Researcher: The target is the YhbY family RNA-binding protein from an Archaeoglobi archaeon.

Target sequence: MLRLCNTMNAIHSKPHVQIGKAGLSEGVIEEIKRQLEDRKVIKIRFMKSIAKKREVVDDLVREIAIRTGCEVEDIRGRTAVIRKVKKEV

Starting nanobody, numbered sequentially: EVQLVESGGGTVQPGGSLRLSCEVSGTTVSKYPMGWDRQAPGKQRELVATILRDGTTAYADSVKGRFAISRDKDKNTVYLEMNNLKPEDTAVYYCDVFVSRGGRGRYSLSWGQGTQVTVSS

Modelled complex:
């Protein structure tokens, strides 16, 4: 229940990170990692200037996933919700 | 329907090399982001390498400098070259395709049945 609430809250929240023409710089990746550590679940928005088509959004989300080690929860429009991977207990 | 068939796994000594292959049908290797995942016994599946639609490659920190992903459009095949293998690389390796669904915020991963890689002395 709490996990579903956190994901739904992230889907409908303001973006925690926005990504523009500069793309997925090391600085952006480190900011995403920091936000994931702080919030566990975050919303990313891709500016139209970098992501005109869904296929580009898919590439960007996939690159984020591997570079930050996160799980992808949701992709809609030019946004994605990603979650910090739980460590095994 | 997208189908992925992995091959090329085996048993090697530490420091050894293997090349995995993933034959793709039902789509082309450049239409969607593709990658390689691995799952060791009792562990969660992890994405270790990806190749994006535009040909850009990226790797998990644990395999950077040792693994190389590539594709061949003529053979419709994705490869993973694994070098300097370590016992912790022991896992079943799966090729994946990242297919986003229009609207509604959905995506799907599809993967094959996997190929075993064992690194032991």
């Amino acid at each position: 229940m709490l996990r579903l609430c956190n994901t739904m809250n992230a889907i409908h929240s303001k973006p925690h990170v926005q990504i523009g023409k500069a793309g997925l710089s090391e600085g952006v990746i480190e900011e995403i990692k920091r936000q994931l550590e702080d919030r566990k679940v975050i919303k990313i928005r891709f500016m139209k200037s970098i992501a005109k088509k869904r296929e580009v959004v898919d590439d960007l989300v996939r690159e984020i996933a591997i570079r930050t080690g996160c799980e992808v929860e949701d992709i809609r429009g030019r946004t994605a919700v990603i979650r910090k991977v739980k460590k095994e207990v | 329907e997208v189908q992925l068939v992995e091959s090329g796994g085996g048993t090697v000594q530490p420091g050894g090399s293997l090349r995995l292959s993933c034959e793709v049908s039902g789509t082309t290797v450049s239409k969607y982001p593709m990658g390689w995942d691995r799952q060791a016994p009792g562990k969660q599946r992890e994405l270790v390498a990806t190749i994006l639609r535009d040909g850009t490659t990226a790797y998990a920190d644990s395999v950077k400098g040792r693994f190389a992903i590539s594709r061949d459009k003529d053979k419709n095949t994705v490869y993973l070259e694994m070098n300097n293998l370590k016992p912790e690389d022991t896992a079943v390796y799966y090729c994946d395709v990242f297919v986003s669904r229009g609207g509604r915020g959905r995506y799907s991963l599809s993967w094959g049945q996997g190929t075993q890689v064992t690194v032991s002395s």

Modeller: Nothing here is measured; all structures and effects on binding are model predictions.

Researcher: Suppose the binder has serine in place of Asp54, leucine in place of Phe98 and serine in place of Tyr107. Is predicted binding poorer?

Modeller: No, far better, so this becomes the working design. Binder Asp54 in CDR2 sits near target Asp59; serine removes that like-charge pairing and hydrogen-bonds through its backbone. In CDR3, Leu98 keeps phenylalanine's packing on target Asp58, Arg62 and Ile75. Ser107 gives up tyrosine's contact with target Val72, but hydrogen-bonds to target Arg54, Asp58 and the Ile75 backbone. Less repulsion and new hydrogen bonds plausibly outweigh binder Arg53 losing its salt bridge, though no mutation is isolated.

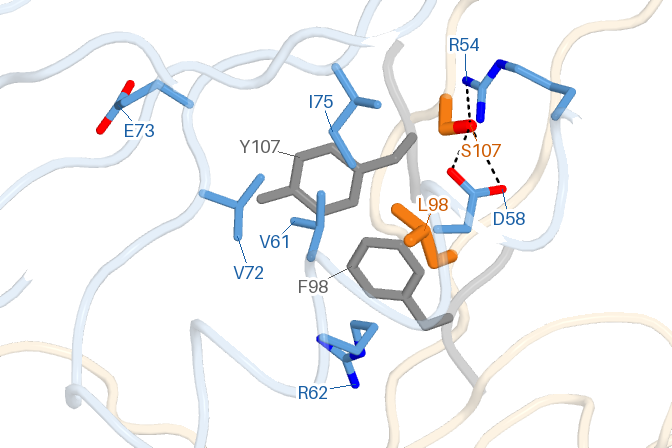
Serine in place of Tyr107 and leucine in place of Phe98, with old side chains gray, new ones orange, and target residues including Arg54, Asp58, Arg62 and Ile75 blue. Only one of the repeated predictions is pictured each time, with dashes for its possible hydrogen bonds; the text goes by what most predictions agree on, which may be fewer bonds.

Researcher: Would glutamate in place of Arg53, with asparagine in place of Leu109, be a predicted gain or loss?

Modeller: A large loss, with no reliable pose. Arg53 lies against target Glu55 and Asp59, where another acid would probably be repelled. Leu109 only grazes target Arg62.

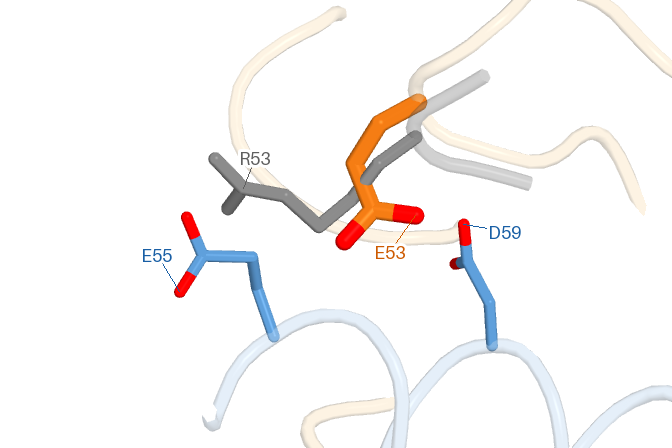
Glutamate in place of Arg53, overlaid on the earlier pose, beside target Glu55 and Asp59.

Researcher: Do threonine in place of Arg53, aspartate in place of Ser54 and phenylalanine in place of Leu98 weaken or strengthen the modelled association?

Modeller: They weaken it greatly. Thr53 hydrogen-bonds to target Asp59 but no longer packs on Glu55, and binder Asp54 restores the like-charge pairing. Phe98 shifts from target Arg62 toward Val61 and Val72, while binder Ser107 loses its backbone bond to target Ile75. Any of these could contribute.

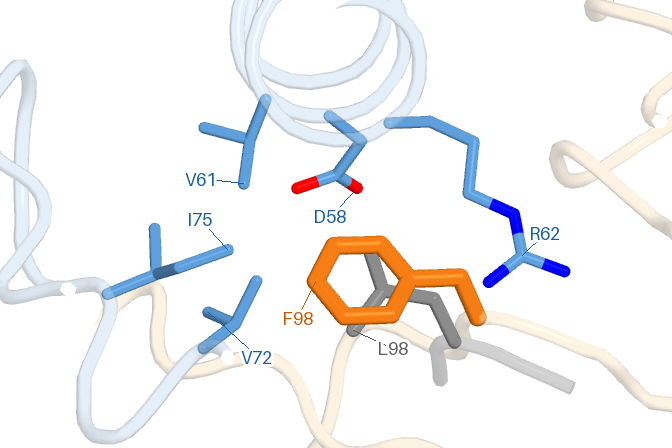
Phenylalanine in place of Leu98, among target Asp58, Val61, Arg62, Val72 and Ile75.

Researcher: Suppose we have glutamate in place of Leu52, valine in place of Tyr59 and tryptophan in place of Arg106. Is predicted binding poorer?

Modeller: Yes, far poorer, and the placement is uncertain. Leu52 packs on target Asp59 and Arg62, so glutamate would bring negative charge to that aspartate. Tryptophan might disturb the packing of Arg106 on target Arg76. Tyr59 has little contact to lose.

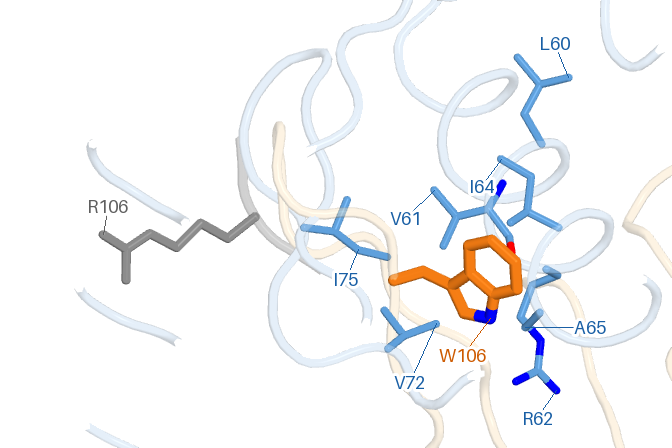
Tryptophan in place of Arg106, overlaid on the earlier pose, with target residues including Val61, Arg62, Val72 and Ile75.

Researcher: Would valine in place of Ser54, valine in place of Tyr59 and leucine in place of Asp96 be a predicted gain or loss?

Modeller: A loss, and the pose changes. Asp96 forms a salt bridge with target Arg62, whereas leucine merely brushes target Ile66. Neither valine makes steady contact. The missing charge pair may matter, but the shifted pose blurs the cause.

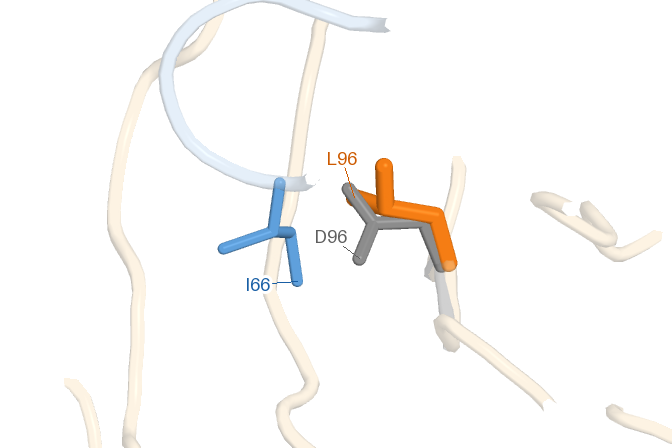
Leucine in place of Asp96 near target Ile66, with the old binder overlaid on the new pose.

Researcher: Do glutamine in place of Asp96 and arginine in place of Ser107 weaken or strengthen the modelled association?

Modeller: They weaken it. Gln96 reduces the salt bridge with target Arg62 to a hydrogen bond. Arg107 gains a salt bridge with target Asp58, but both it and binder Gly105 lack the earlier hydrogen bonds to target Arg54. The new charge pair apparently cannot make up for what goes.

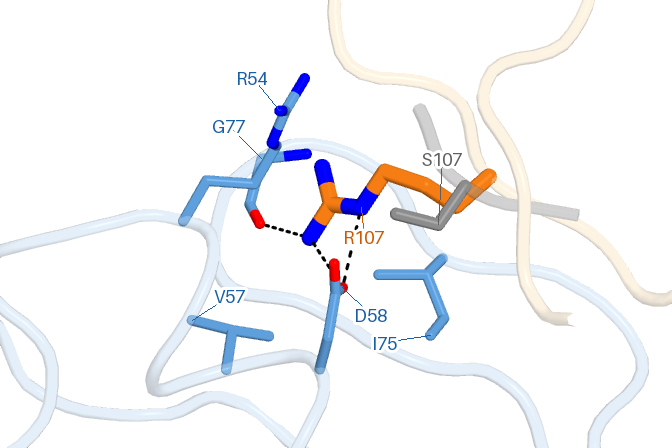
Arginine in place of Ser107, beside target Arg54, Asp58, Ile75 and Gly77.

Researcher: Suppose there is asparagine in place of Tyr59 and isoleucine in place of Leu98. Is predicted binding poorer?

Modeller: No, about as good, and the working design stays. Ile98 packs on the same target Asp58, Arg62 and Ile75, suggesting that either branched aliphatic side chain fits. Asn59, like tyrosine, only skims target Ile66.

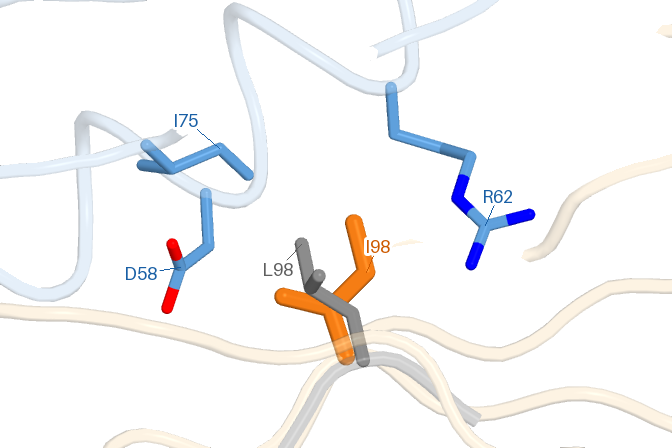
Isoleucine in place of Leu98, against target Asp58, Arg62 and Ile75.

Researcher: Would glutamate in place of Thr50 and glutamate in place of Arg106 be a predicted gain or loss?

Modeller: A large loss, without a dependable pose. Thr50 packs on target Ile66, a hydrophobic surface poorly suited to a charge. Glutamate at binder position 106 looks complementary to target Arg76, but target Asp74 is nearby too, and any benefit is hidden in this pair.

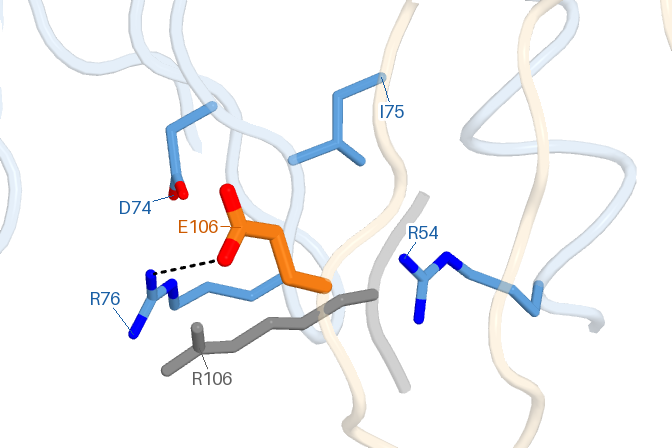
Glutamate in place of Arg106, with target Arg54, Asp74, Ile75 and Arg76.

Researcher: Do arginine in place of Gly35 and methionine in place of Arg106 weaken or strengthen the modelled association?

Modeller: They weaken it severely, and no convincing pose emerges. Gly35 lies at the edge of target Arg62, so arginine could add both crowding and repulsion. Methionine would remove the like charge near target Arg76, but its own effect cannot be separated.

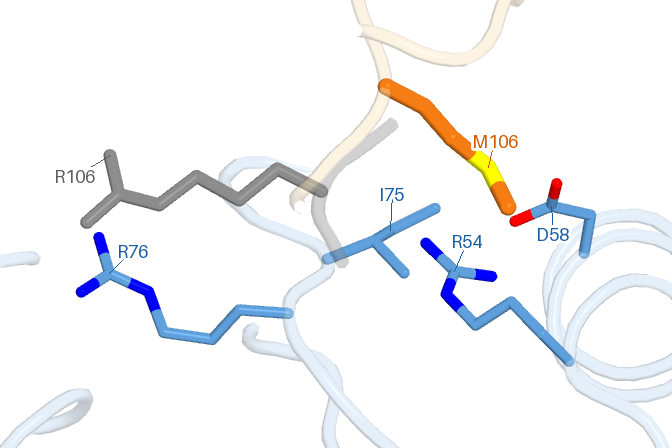
Methionine in place of Arg106, overlaid on the earlier pose, with target Arg54, Asp58, Ile75 and Arg76.

Researcher: Suppose we have tyrosine in place of Leu52, asparagine in place of Ser54 and aspartate in place of Gly105. Is predicted binding poorer?

Modeller: Yes, far poorer. Tyr52 still packs on target Asp59 and Arg62, and Asp105 keeps the backbone bonds to target Arg54 and Gly77. However, Asn54 loses steady contact, and binder Pro33 and Leu47 both come off target Arg62. The larger side chains may disturb how the binder sits on the helix.

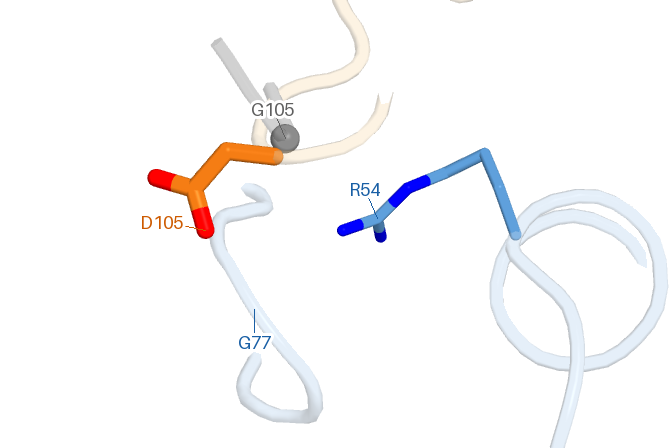
Aspartate in place of Gly105, beside target Arg54 and Gly77.

Researcher: Would threonine in place of Ser54 and valine in place of Tyr59 be a predicted gain or loss?

Modeller: A gain, and both enter the working design. Thr54 only brushes target Asp59, without serine's backbone hydrogen bond, and Val59 touches target Ile66 as lightly as tyrosine does. The contacts do not explain the improvement.

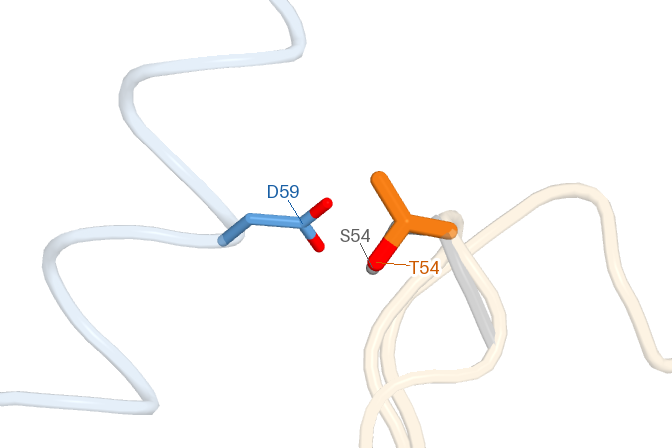
Threonine in place of Ser54, near target Asp59.

Researcher: Do tyrosine in place of Asp96, arginine in place of Ser100 and alanine in place of Leu109 weaken or strengthen the modelled association?

Modeller: They weaken it. Tyr96 packs on and hydrogen-bonds to target Arg62, but cannot form the salt bridge, and Ala109 loses a faint contact. Arg100 reaches further than serine to pair with target Asp58, while binder Gly105 loses its bonds to target Arg54 and Gly77. Again, a new CDR3 arginine seems to displace useful hydrogen bonds.

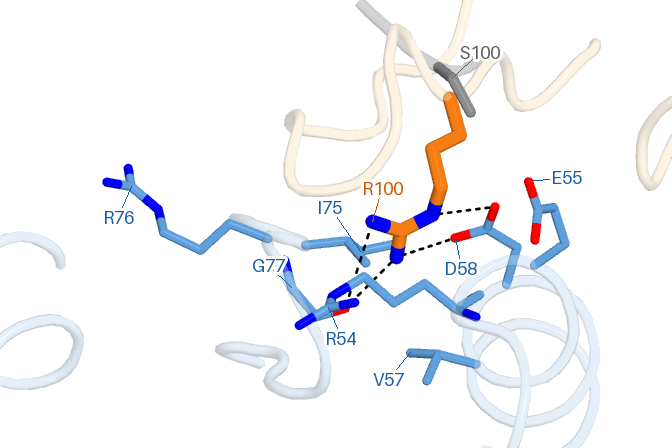
Arginine in place of Ser100, with target residues including Arg54, Asp58 and Gly77.

Researcher: Suppose there is leucine in place of Arg53, arginine in place of Val59 and asparagine in place of Arg106. Is predicted binding poorer?

Modeller: Yes, far poorer, although the contacts hardly change and say little about why. Leu53 still packs on target Glu55 and Asp59, Arg59 grazes target Ile66, and Asn106 packs on target Arg76. Losing positive charge beside the two acids is one possibility.

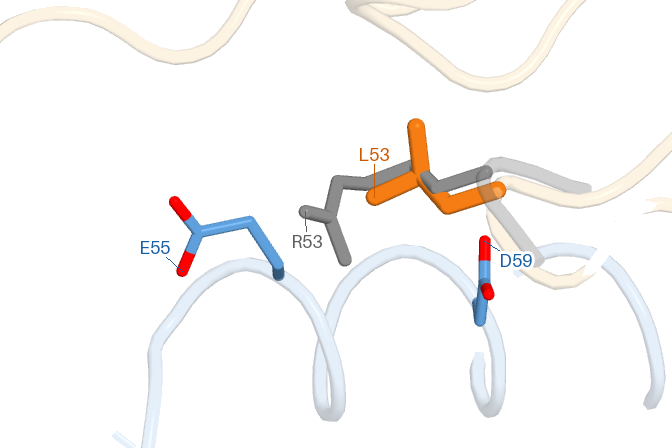
Leucine in place of Arg53, against target Glu55 and Asp59.

Researcher: Would asparagine in place of Tyr32, glycine in place of Ala58 and tyrosine in place of Val59 be a predicted gain or loss?

Modeller: Neither, so the working design is unchanged. Binder position 32 has no steady contact either way. Gly58 loses most of alanine's packing on target Ile66, and Tyr59 stays marginal, while binder Leu109 gains packing on target Arg62. These peripheral positions appear tolerant.

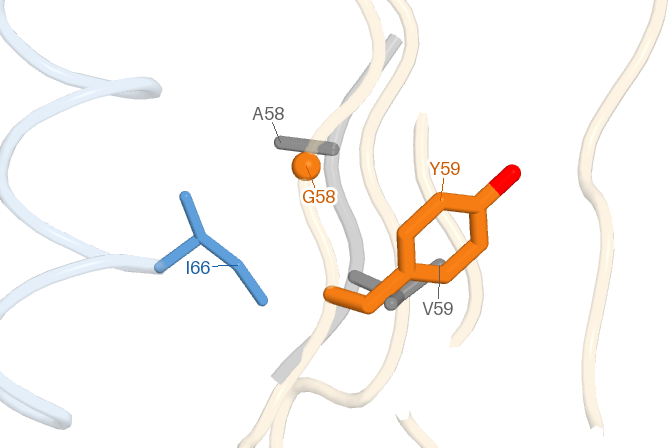
Glycine in place of Ala58 and tyrosine in place of Val59, near target Ile66.

Researcher: Do glutamate in place of Met34, tyrosine in place of Thr50 and tryptophan in place of Asp96 weaken or strengthen the modelled association?

Modeller: They weaken it greatly, leaving no trustworthy pose. Tryptophan cannot replace the salt bridge to target Arg62, and tyrosine may crowd target Ile66. Met34 scarcely meets the target, but this position usually faces a nanobody's core, where a charge could be disruptive.

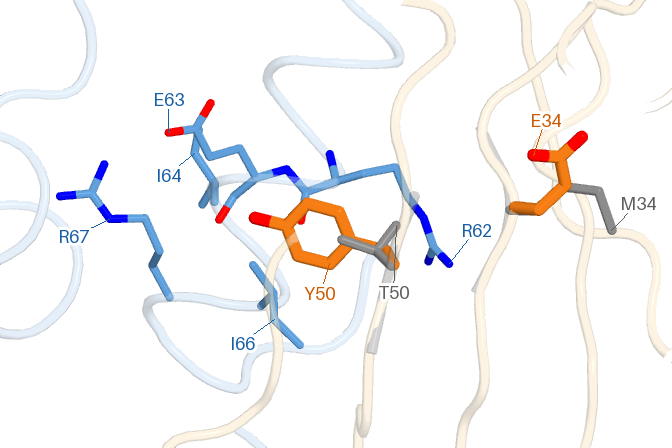
Tyrosine in place of Thr50 and glutamate in place of Met34, overlaid on the earlier pose, with target residues including Arg62, Glu63 and Ile66.

Researcher: Suppose we have serine in place of Arg53, proline in place of Gly105 and glycine in place of Ser107. Is predicted binding poorer?

Modeller: Yes, poorer. Ser53 hydrogen-bonds to target Asp59 but loses arginine's packing. Proline has no backbone NH and glycine no hydroxyl, and the bonds from these CDR3 positions to target Arg54, Asp58, Ile75 and Gly77 disappear. That probably loosens the loop's hold.

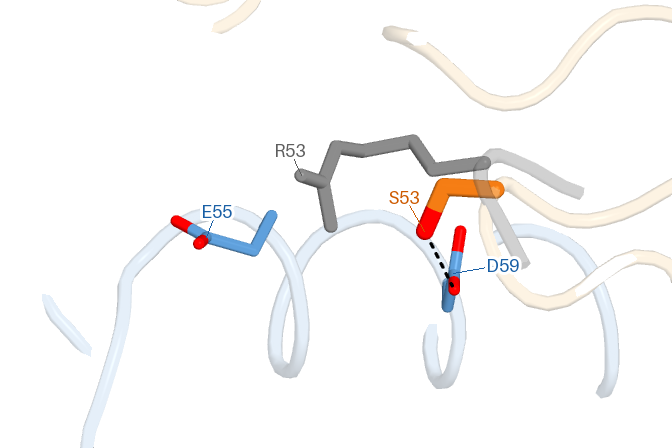
Serine in place of Arg53, beside target Glu55 and Asp59.

Researcher: Would glycine in place of Pro33, lysine in place of Arg53 and isoleucine in place of Thr54 be a predicted gain or loss?

Modeller: A large loss. Lys53 keeps arginine's charge and contacts, and Ile54 makes a backbone bond to target Asp59. Gly33, though, gives up proline's packing on target Asp58, Asp59 and Arg62. That missing CDR1 ring is a plausible cause, but is not isolated.

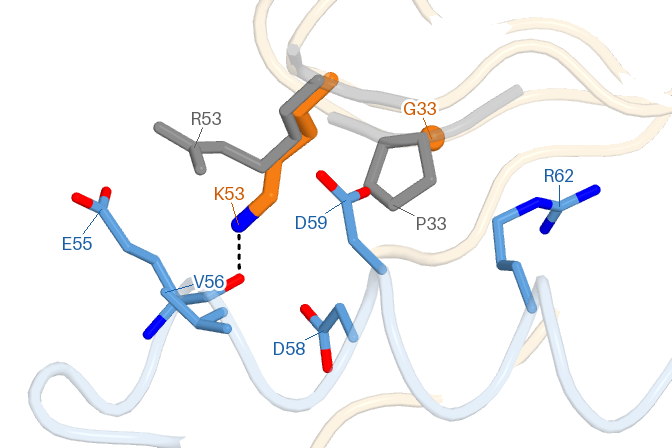
Lysine in place of Arg53 and glycine in place of Pro33, with target residues including Glu55, Asp58, Asp59 and Arg62.

Researcher: Which design is best overall, and what does this target want?

Modeller: The working design from trial 11, with Thr54, Val59, Leu98 and Ser107, has a confidently modelled interface and is predicted to bind far better than the start.

Its sequence: EVQLVESGGGTVQPGGSLRLSCEVSGTTVSKYPMGWDRQAPGKQRELVATILRTGTTAVADSVKGRFAISRDKDKNTVYLEMNNLKPEDTAVYYCDVLVSRGGRGRSSLSWGQGTQVTVSS

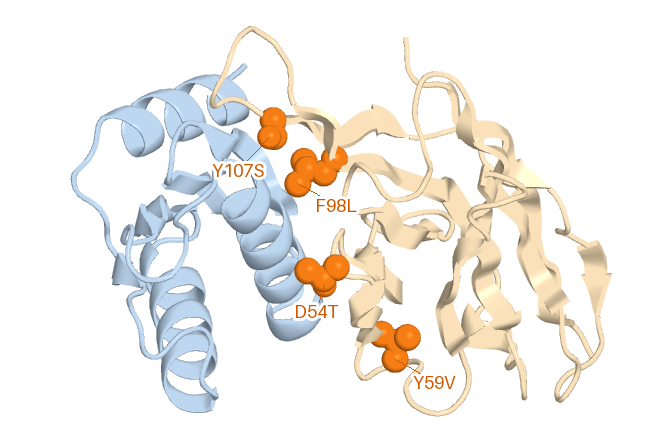
The whole final complex, with the target pale blue, the binder pale orange and side chains differing from the start as orange spheres.

Modeller: The predictions favor surrounding target Arg62 with an acid at binder position 96, proline at 33, framework Leu47, and leucine or isoleucine at 98. Facing target Glu55 and Asp59, they favor binder Leu52, Arg53 and a small, neutral hydroxyl side chain at 54. Compact binder Thr50 and Ala58 cover target Ile66. In CDR3, Gly105 and Ser107 bond to the target backbone at Gly77 and Ile75 and to target Arg54, while Arg106 packs on target Arg76 despite their like charges.

Since mutations come in groups, the cautions are inferences: avoid acids at binder positions 52 to 54, bulk or charge at 35 and 50, loss of Asp96, and CDR3 changes that trade existing hydrogen bonds for a new salt bridge.